# Reading a nanobody interface with ribosomal protein eL18

The target is eL18, a protein of the large ribosomal subunit of Archaeoglobus fulgidus. The site is a mostly helical surface that mixes nonpolar and charged side chains.

Target sequence: MRKSNPNLVTLIDVLLSESAKNEAPVWKEVAERLAKPRRLQAEVNVSKIEKYAKPNEYVVVPGKVLGSGSITKPVKVAALSFSEKAASKIREAGGVCMKIEELLKENPKGSGVRLMV

Starting nanobody: DVQLVESGGGLVQPGGSLRLSCAASGFTFSRALMGWFRQAPGKEREFIGAIGRGGGTTYYAVSEKGRFTISRDNSKNTLYLQMNSLRPEDTAVYYCAAYVIRRRDPYRITIKFYWGQGTLVTVSS

This is the structural model for those sequences.
């Protein structure tokens, strides 16, 4: 039996649906990047998040967040997955790790969401 | 070239029902997310809902829950909107829409959005 988590095809459809509903181009762009084969999807280290994100900003990574480098800003990060090292560093900095569908539900218009690849 | 042609609009009494159809061509229908929008006179376009590629997953605007049903028949390249319990506020031009995935290779994937020309639904006594 499949888990309750949406598969990638379903997530892409939800993102496109919400992009159309809310006139939110960020979700269409996330969908485009997730439509690529997994080996070509984004891989973003916490160091890049530290360098470019503002404190308390929402960041969406259409792929995996990795734990190389350091992060001290409390950033709210959504991704397909997080390495254990990345998740730990983000939480220790006061940030949040979430699924992409959770951020979409919280902020369907995508206002103030930074796409990072 | 992508074409989306809506049909089935017309005049209907309050409380009545209509079934709209959208004939699609110029793309692989079974691989596209399909949806419906409407635009009432003097108002901005409003999302009604969308249906996923397999036909099993549907996404409706909250305001339309329970009255409208989206379905698709991939063998006929046709999208449907069943509208029940119609009210004067449902008077609008109804548009079929599609997100079409363009895949030239694994590195060049884009998604384009297309509209039909619309079909008028008038709900009036």
């Amino acid at each position: 039996m499949r888990k309750s988590n949406p598969n990638l095809v379903t997530l892409i459809d939800v993102l496109l649906s919400e992009s159309a509903k809310n006139e939110a181009p960020v979700w269409k762009e996330v969908a485009e990047r997730l439509a690529k084969p997994r080996r070509l999807q984004a891989e973003v280290n916490v160091s890049k998040i530290e360098k470019y994100a503002k404190p308390n900003e929402y960041v969406v990574v259409p792929g995996k967040v990795l734990g190389s480098g350091s992060i001290t800003k409390p950033v709210k990060v959504a991704a397909l997955s997080f390495s254990e090292k990345a998740a730990s560093k983000i939480r220790e900095a006061g940030g949040v790790c979430m699924k992409i569908e959770e951020l979409l539900k919280e902020n369907p218009k995508g206002s103030g969401v930074r796409l990072m690849v | 070239d992508v074409q989306l042609v809506e049909s089935g609009g017309g005049l209907v009494q309050p409380g009545g029902s209509l079934r709209l159809s959208c004939a699609a061509s110029g793309f692989t229908f079974s691989r596209a997310l399909m949806g419906w929008f409407r635009q009432a006179p003097g108002k901005e376009r409003e999302f009604i809902g969308a249906i996923g590629r397999g036909g099993g997953t549907t996404y409706y605007a909250v305001s339309e829950k329970g009255r409208f049903t989206i379905s698709r028949d991939n063998s006929k390249n046709t999208l449907y909107l069943q509208m029940n319990s119609l009210r004067p506020e449902d008077t609008a031009v109804y548009y079929c829409a599609a997100y079409v995935i363009r895949r030239r290779d694994p590195y060049r994937i884009t998604i384009k959005f297309y509209w039909g020309q619309g079909t008028l639904v008038t709900v009036s006594s």

All structures here are models, and each verdict on whether binding rises, falls or holds steady comes from computation rather than measurement. Numbering is sequential along each chain, and residues belong to the nanobody unless marked as the target's. Each variant is made from, and compared with, the best design so far, called the parent.

## 1. Y99F + I109V

What happens when CDR3 sheds a hydroxyl and a methyl group?

Result: Predicted binding is essentially unchanged, and the parent stays. Y99 lies against target L16 and A20, and I109 against target A35 and K36. Their smaller replacements keep only target L16 and K36, respectively. The pose shifts, and new contacts, including a salt bridge from framework E44 to target K109, may offset the losses.

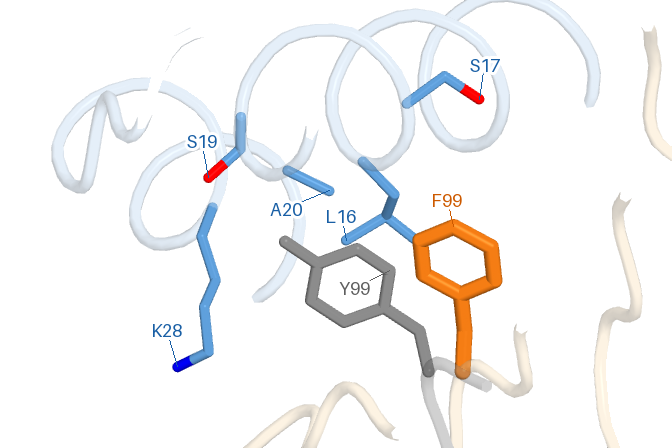
Y99F is shown with target L16, A20 and K28, the old side chain in gray, the new in orange and the target's residues in blue. Throughout, dashed lines are the polar contacts of just the one model drawn; only those that persist from model to model count as bonds in the text.

## 2. P106Y + I109N

How does CDR3 respond to an added aromatic ring and a polar amide?

Result: The variant is a far poorer predicted binder. In the parent, P106 rests on target P37 and I109 on target A35 and K36, but the variant has no reliable pose. Removing proline may loosen the loop, and asparagine may suit nonpolar packing poorly, though the effects cannot be separated.

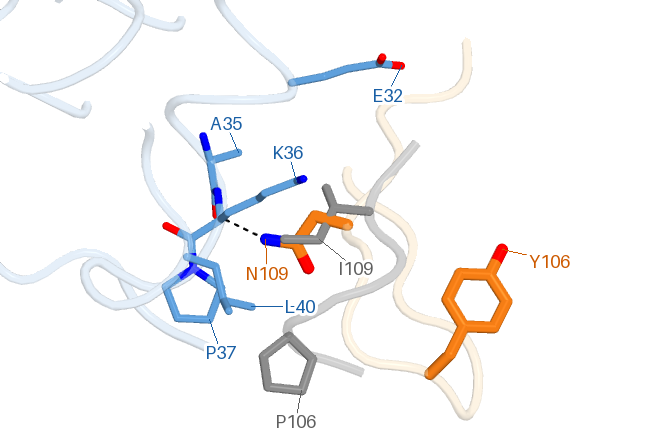
P106Y and I109N appear with target A35, K36, P37 and L40.

## 3. G52S + R103Q + I109V

Suppose CDR2 gains a serine while CDR3 takes glutamine and valine: what follows?

Result: Predicted binding is reduced. R103 hydrogen-bonds to the backbone of target A35, whereas Q103 lies against target M1, and P106 leaves target P37. V109 keeps isoleucine's partners, and S52, like glycine, only grazes target D13. The lost hydrogen bond is a plausible cause, but is not isolated.

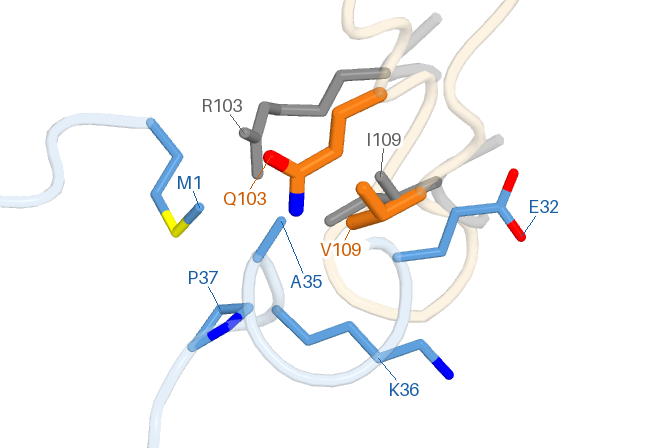
R103Q and I109V are drawn with target M1, A35, K36 and P37.

## 4. R53Y + Y99W + I109N

What about tyrosine in CDR2, with tryptophan and asparagine in CDR3?

Result: This variant is probably inferior by the score. It cannot be placed with confidence, so its contacts are unknown. Tyrosine cannot reproduce the salt bridge from R53 to target D13, and the other substitutions alter side chains that meet target L16, A20, A35 and K36. Any of them could contribute.

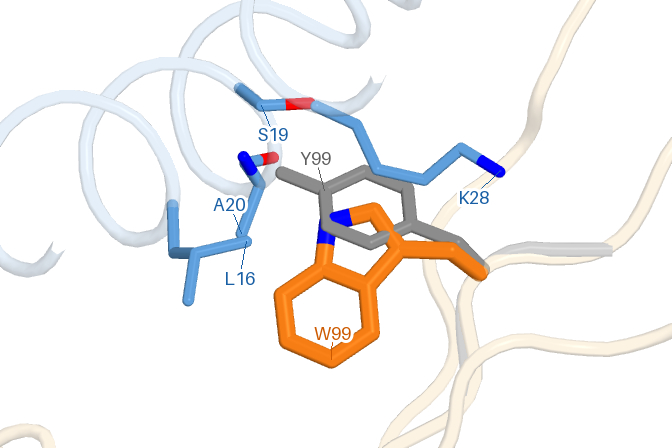
Y99W is shown with target L16, A20 and K28, with the parent overlaid on the variant.

## 5. G52S + Y99F + F113D

Does an aspartate late in CDR3, alongside two small substitutions, change the picture?

Result: Predicted binding is probably reduced. F113 has no steady partner, while D113 forms a salt bridge with target K28. However, F99 keeps target A20 without target L16, and both L33 and Y59 lose target S17. S52 still only brushes target D13. A new salt bridge does not guarantee a net gain.

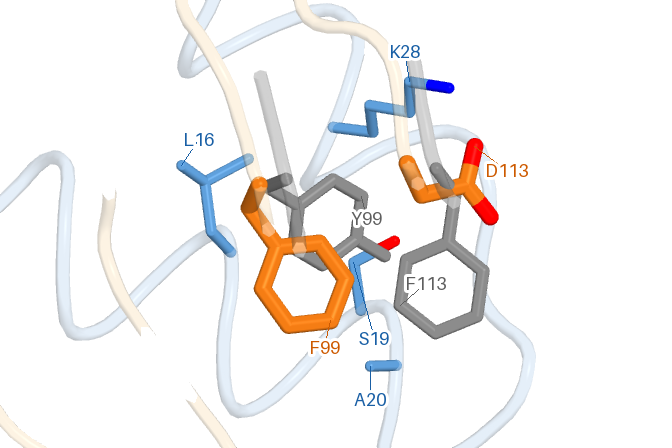
Y99F and F113D appear with target L16, A20 and K28.

## 6. Y99K + Y107D

What if two CDR3 tyrosines become charged residues?

Result: By the model, the variant is far less likely to bind. Y99 covers target L16 and A20 in the parent, and Y107 covers target L40, but no dependable pose emerges after the change. Burying charges against these nonpolar residues would probably cost them their water contacts with little in return.

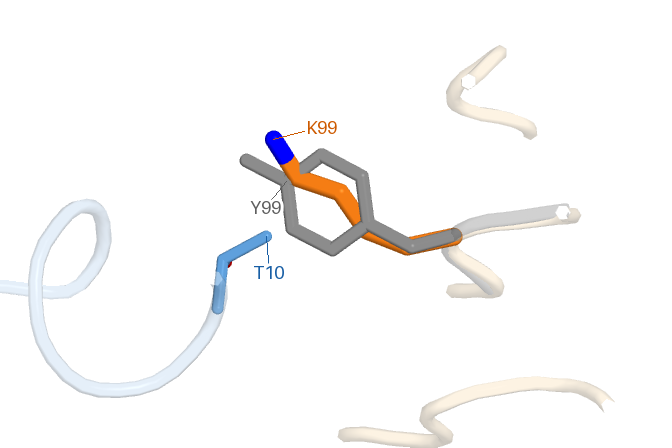
Y99K is drawn with target T10, with the parent overlaid on the variant.

## 7. L33K + G52H + T110N

How does the design fare with a substitution in each CDR?

Result: Predicted binding is greatly reduced, and the variant's placement is uncertain. The parent's L33, in CDR1, sits against target D13, L16 and S17, while G52 and T110 only skim target D13 and E32, respectively. Lysine may disrupt leucine's packing, or histidine may crowd the space at position 52.

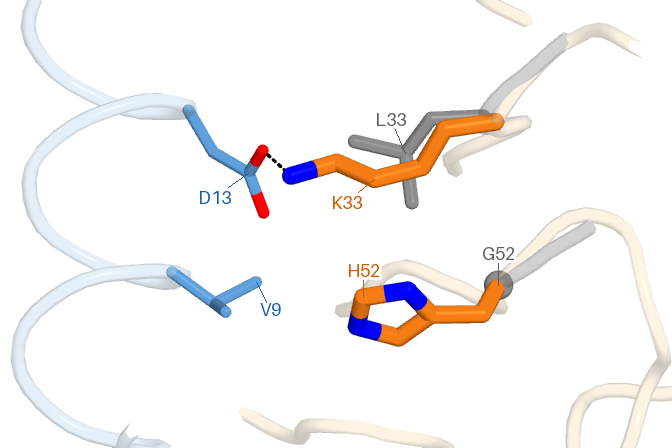
L33K and G52H appear with target V9 and D13, with the parent overlaid on the variant.

## 8. Y99F + I109P

What does CDR3 make of phenylalanine paired with proline?

Result: The variant is about level by the score, so the starting design remains the parent. F99 retains target L16 and A20, and P109 retains target A35 and K36. Framework F47 takes over target A20 from F37, and P106 loses target P37. Position 109 seems to accept several nonpolar shapes.

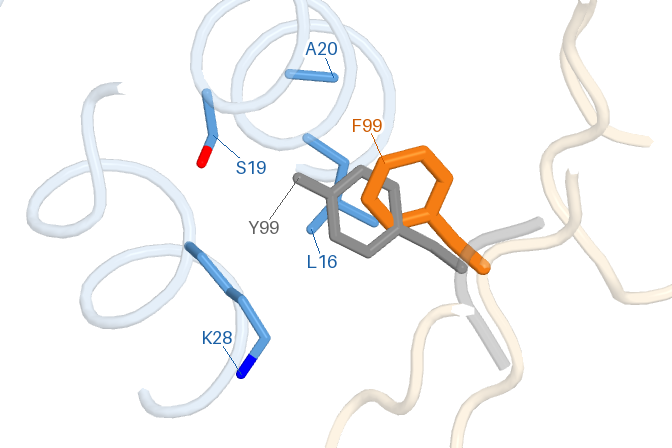
Y99F is shown beside target L16, S19, A20 and K28.

## 9. G52S + I109V + F113D

What happens when these previously tried CDR2 and CDR3 substitutions meet?

Result: This is a better predicted binder and becomes the parent. D113 adds a salt bridge to target K28, V109 preserves the packing on target A35 and K36, and S52 remains marginal at target D13. Y99 loosens from target L16. Variant 5 has the same salt bridge, so its value appears to depend on the accompanying residues.

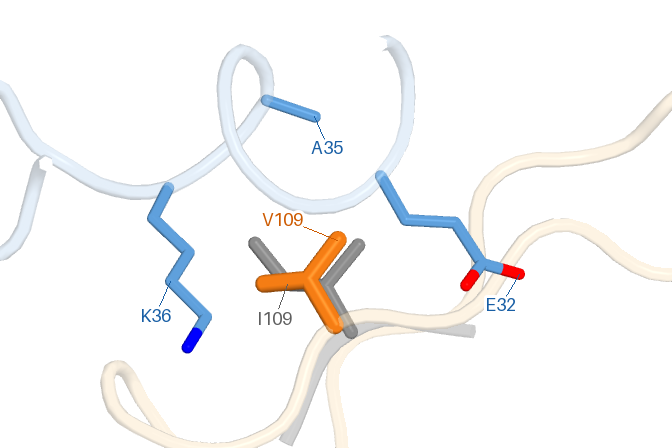
I109V is drawn with target E32, A35 and K36.

## 10. G54L + R102E

Do a leucine in CDR2 and a charge reversal in CDR3 matter?

Result: The variant is inferior by the score. Neither position has a steady target contact before or after, although P106 loses its hold on target P37. Direct contacts do not explain the outcome, which may reflect loop shape or overall charge.

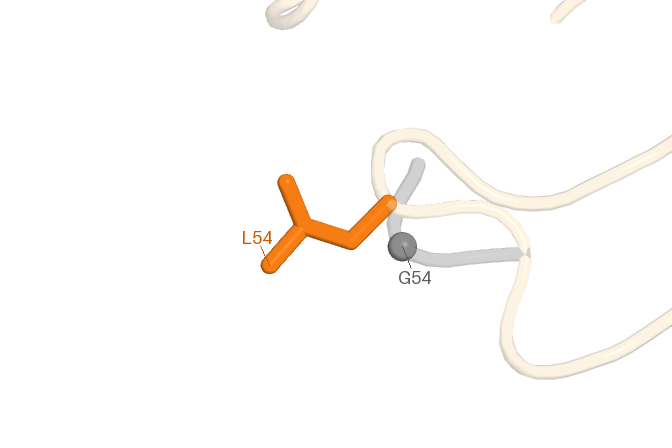
G54L is shown with no target residue near enough to draw.

## 11. R53Y + Y99V

What follows when CDR2 gains a tyrosine and CDR3 trades one for valine?

Result: Predicted binding is sharply reduced, with no trustworthy pose. The salt bridge from R53 to target D13 is no longer possible, while Y99 has only light contact with target L16 and A20 in this parent. Together with variant 4, this suggests that the arginine matters, although both variants also alter position 99.

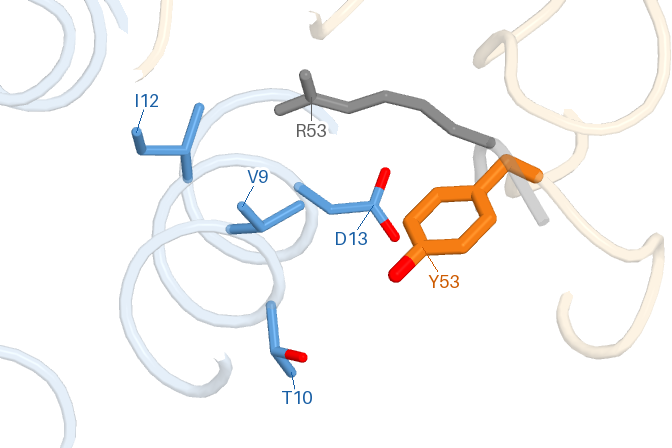
R53Y appears with target V9, T10, I12 and D13.

## 12. S52G + T57S

What if CDR2 returns to glycine at 52 and takes serine at 57?

Result: Predicted binding is improved, and both substitutions pass into the new parent. Position 52 still only grazes target D13, and position 57 has no steady partner either way. Neighboring R53 gains a backbone hydrogen bond to target D13, while the bridge from D113 to target K28 lapses. The smaller side chains may let CDR2 settle against the helix.

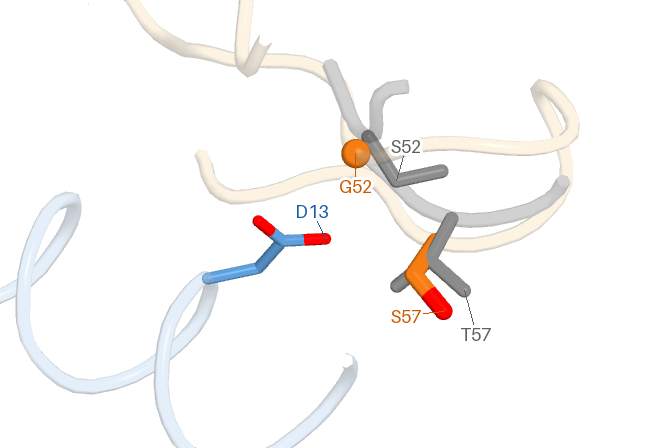
S52G and T57S are drawn with target D13.

## 13. G52S + D105S

How does this parent respond to a serine each in CDR2 and CDR3?

Result: The variant is a poorer predicted binder. Position 52 stays at the fringe of target D13, and position 105 has no stable contact in either form. However, R53 loses its backbone-involving hydrogen bonds with target V9 and D13, and Y59 leaves target V14. Serine at 52 may disturb its neighbor here.

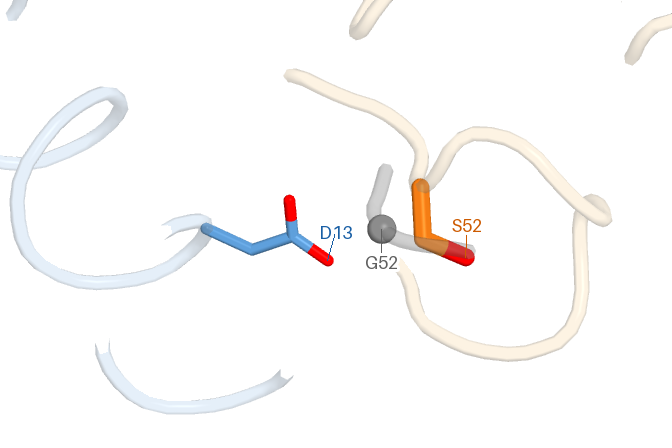
G52S is shown beside target D13.

## 14. G52S + Y99F + R103Q

And if that CDR2 serine comes with phenylalanine and glutamine in CDR3?

Result: The model rates this variant less likely to bind. Q103 only brushes target A35 and P37, giving up arginine's hydrogen bond to the target backbone. S52 still grazes target D13, and R53 loses the same bonds as in variant 13. These losses apparently outweigh F99 settling on target A20 and D113 regaining target K28.

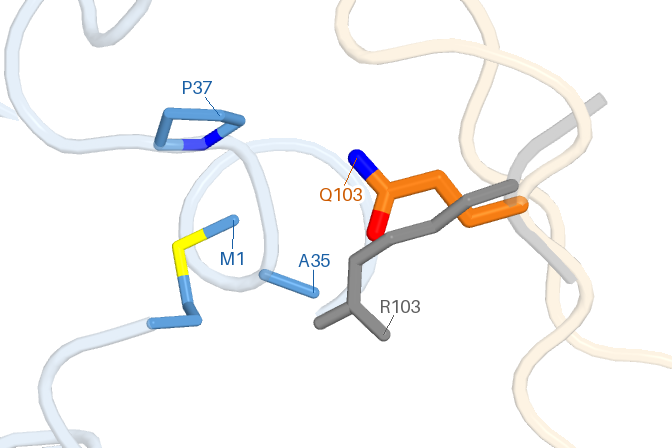
R103Q appears with target M1, A35 and P37.

## 15. Y99F + R104Y

What comes of pairing that phenylalanine with a tyrosine further along CDR3?

Result: The variant is slightly superior by the score and becomes the parent. F99, like tyrosine, lightly touches target L16 and A20, and neither residue at 104 has a steady partner. Elsewhere, F37 regains target A20 and D113 regains target K28. The benefit may be indirect, and neither substitution can be credited alone.

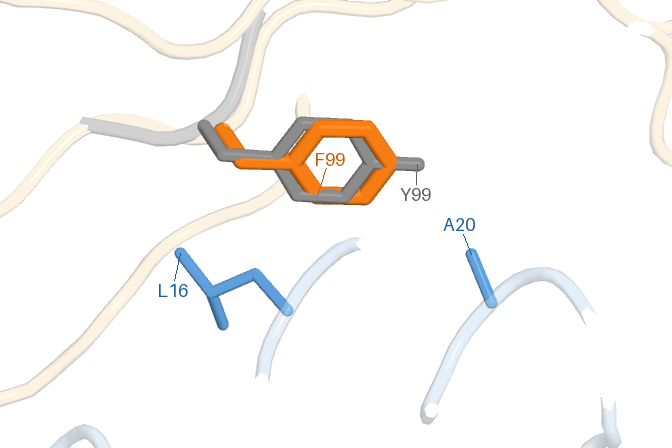
Y99F is drawn with target L16 and A20.

## 16. G52S + R102E

What does serine in CDR2 do alongside a CDR3 charge reversal?

Result: Predicted binding is reduced, and the parent stays. Position 52 still skims target D13, and position 102 still lacks a steady partner. R53 loses its packing and hydrogen bond with target V9, which may outweigh new contacts from L33 to target S17 and F99 to target A20. The charge reversal may also contribute.

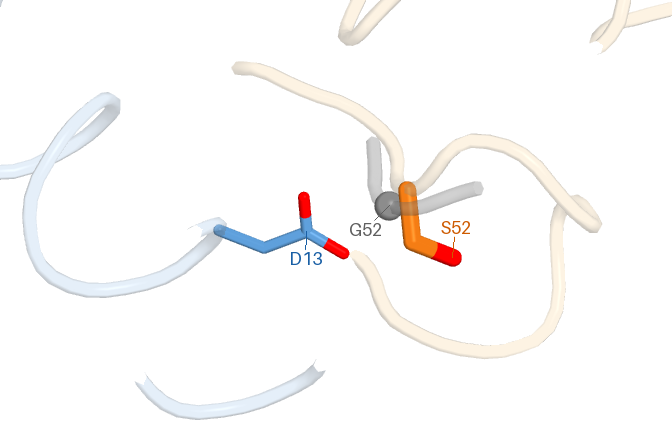
G52S appears next to target D13.

## The resulting design

Variant 15 is the best overall and a far better predicted binder than the start. It carries T57S + Y99F + R104Y + I109V + F113D, and its interface is modelled with moderate confidence.

Final sequence: DVQLVESGGGLVQPGGSLRLSCAASGFTFSRALMGWFRQAPGKEREFIGAIGRGGGSTYYAVSEKGRFTISRDNSKNTLYLQMNSLRPEDTAVYYCAAFVIRRYDPYRVTIKDYWGQGTLVTVSS

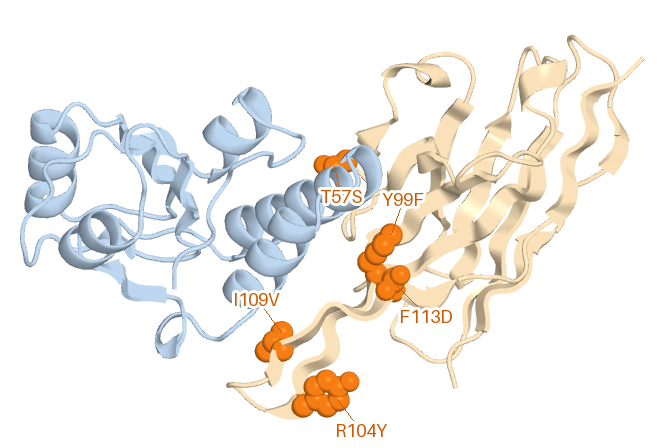
The final complex shows the target in pale blue and the nanobody in pale orange, with side chains that differ from the start as orange spheres.

## What does this target want from a binder?

The predictions favor nonpolar packing supported by well-placed charges. L33, Y59 and framework F37 and F47 cover the target helix from D13 to K21. In CDR3, I101, P106, Y107 and V109 cover target A35, K36, P37 and L40, with valine, isoleucine or proline apparently acceptable at 109. I111, never varied, lies against target L16, A31 and E32 and adds backbone hydrogen bonds.

Among polar contacts, the models favor arginine at 53, which pairs with target D13 and reaches the backbone of target V9. Glycine beside it at 52 seems preferable to serine, although serine appears in one improved variant and is never tested alone. Aspartate at 113 can pair with target K28, with a benefit that appears to depend on context.

The predictions argue against charges at packing positions 33, 99 and 107, asparagine at 109, and the substitutions R53Y, R102E and R103Q. Each of these warnings is an inference from substitutions made in combination.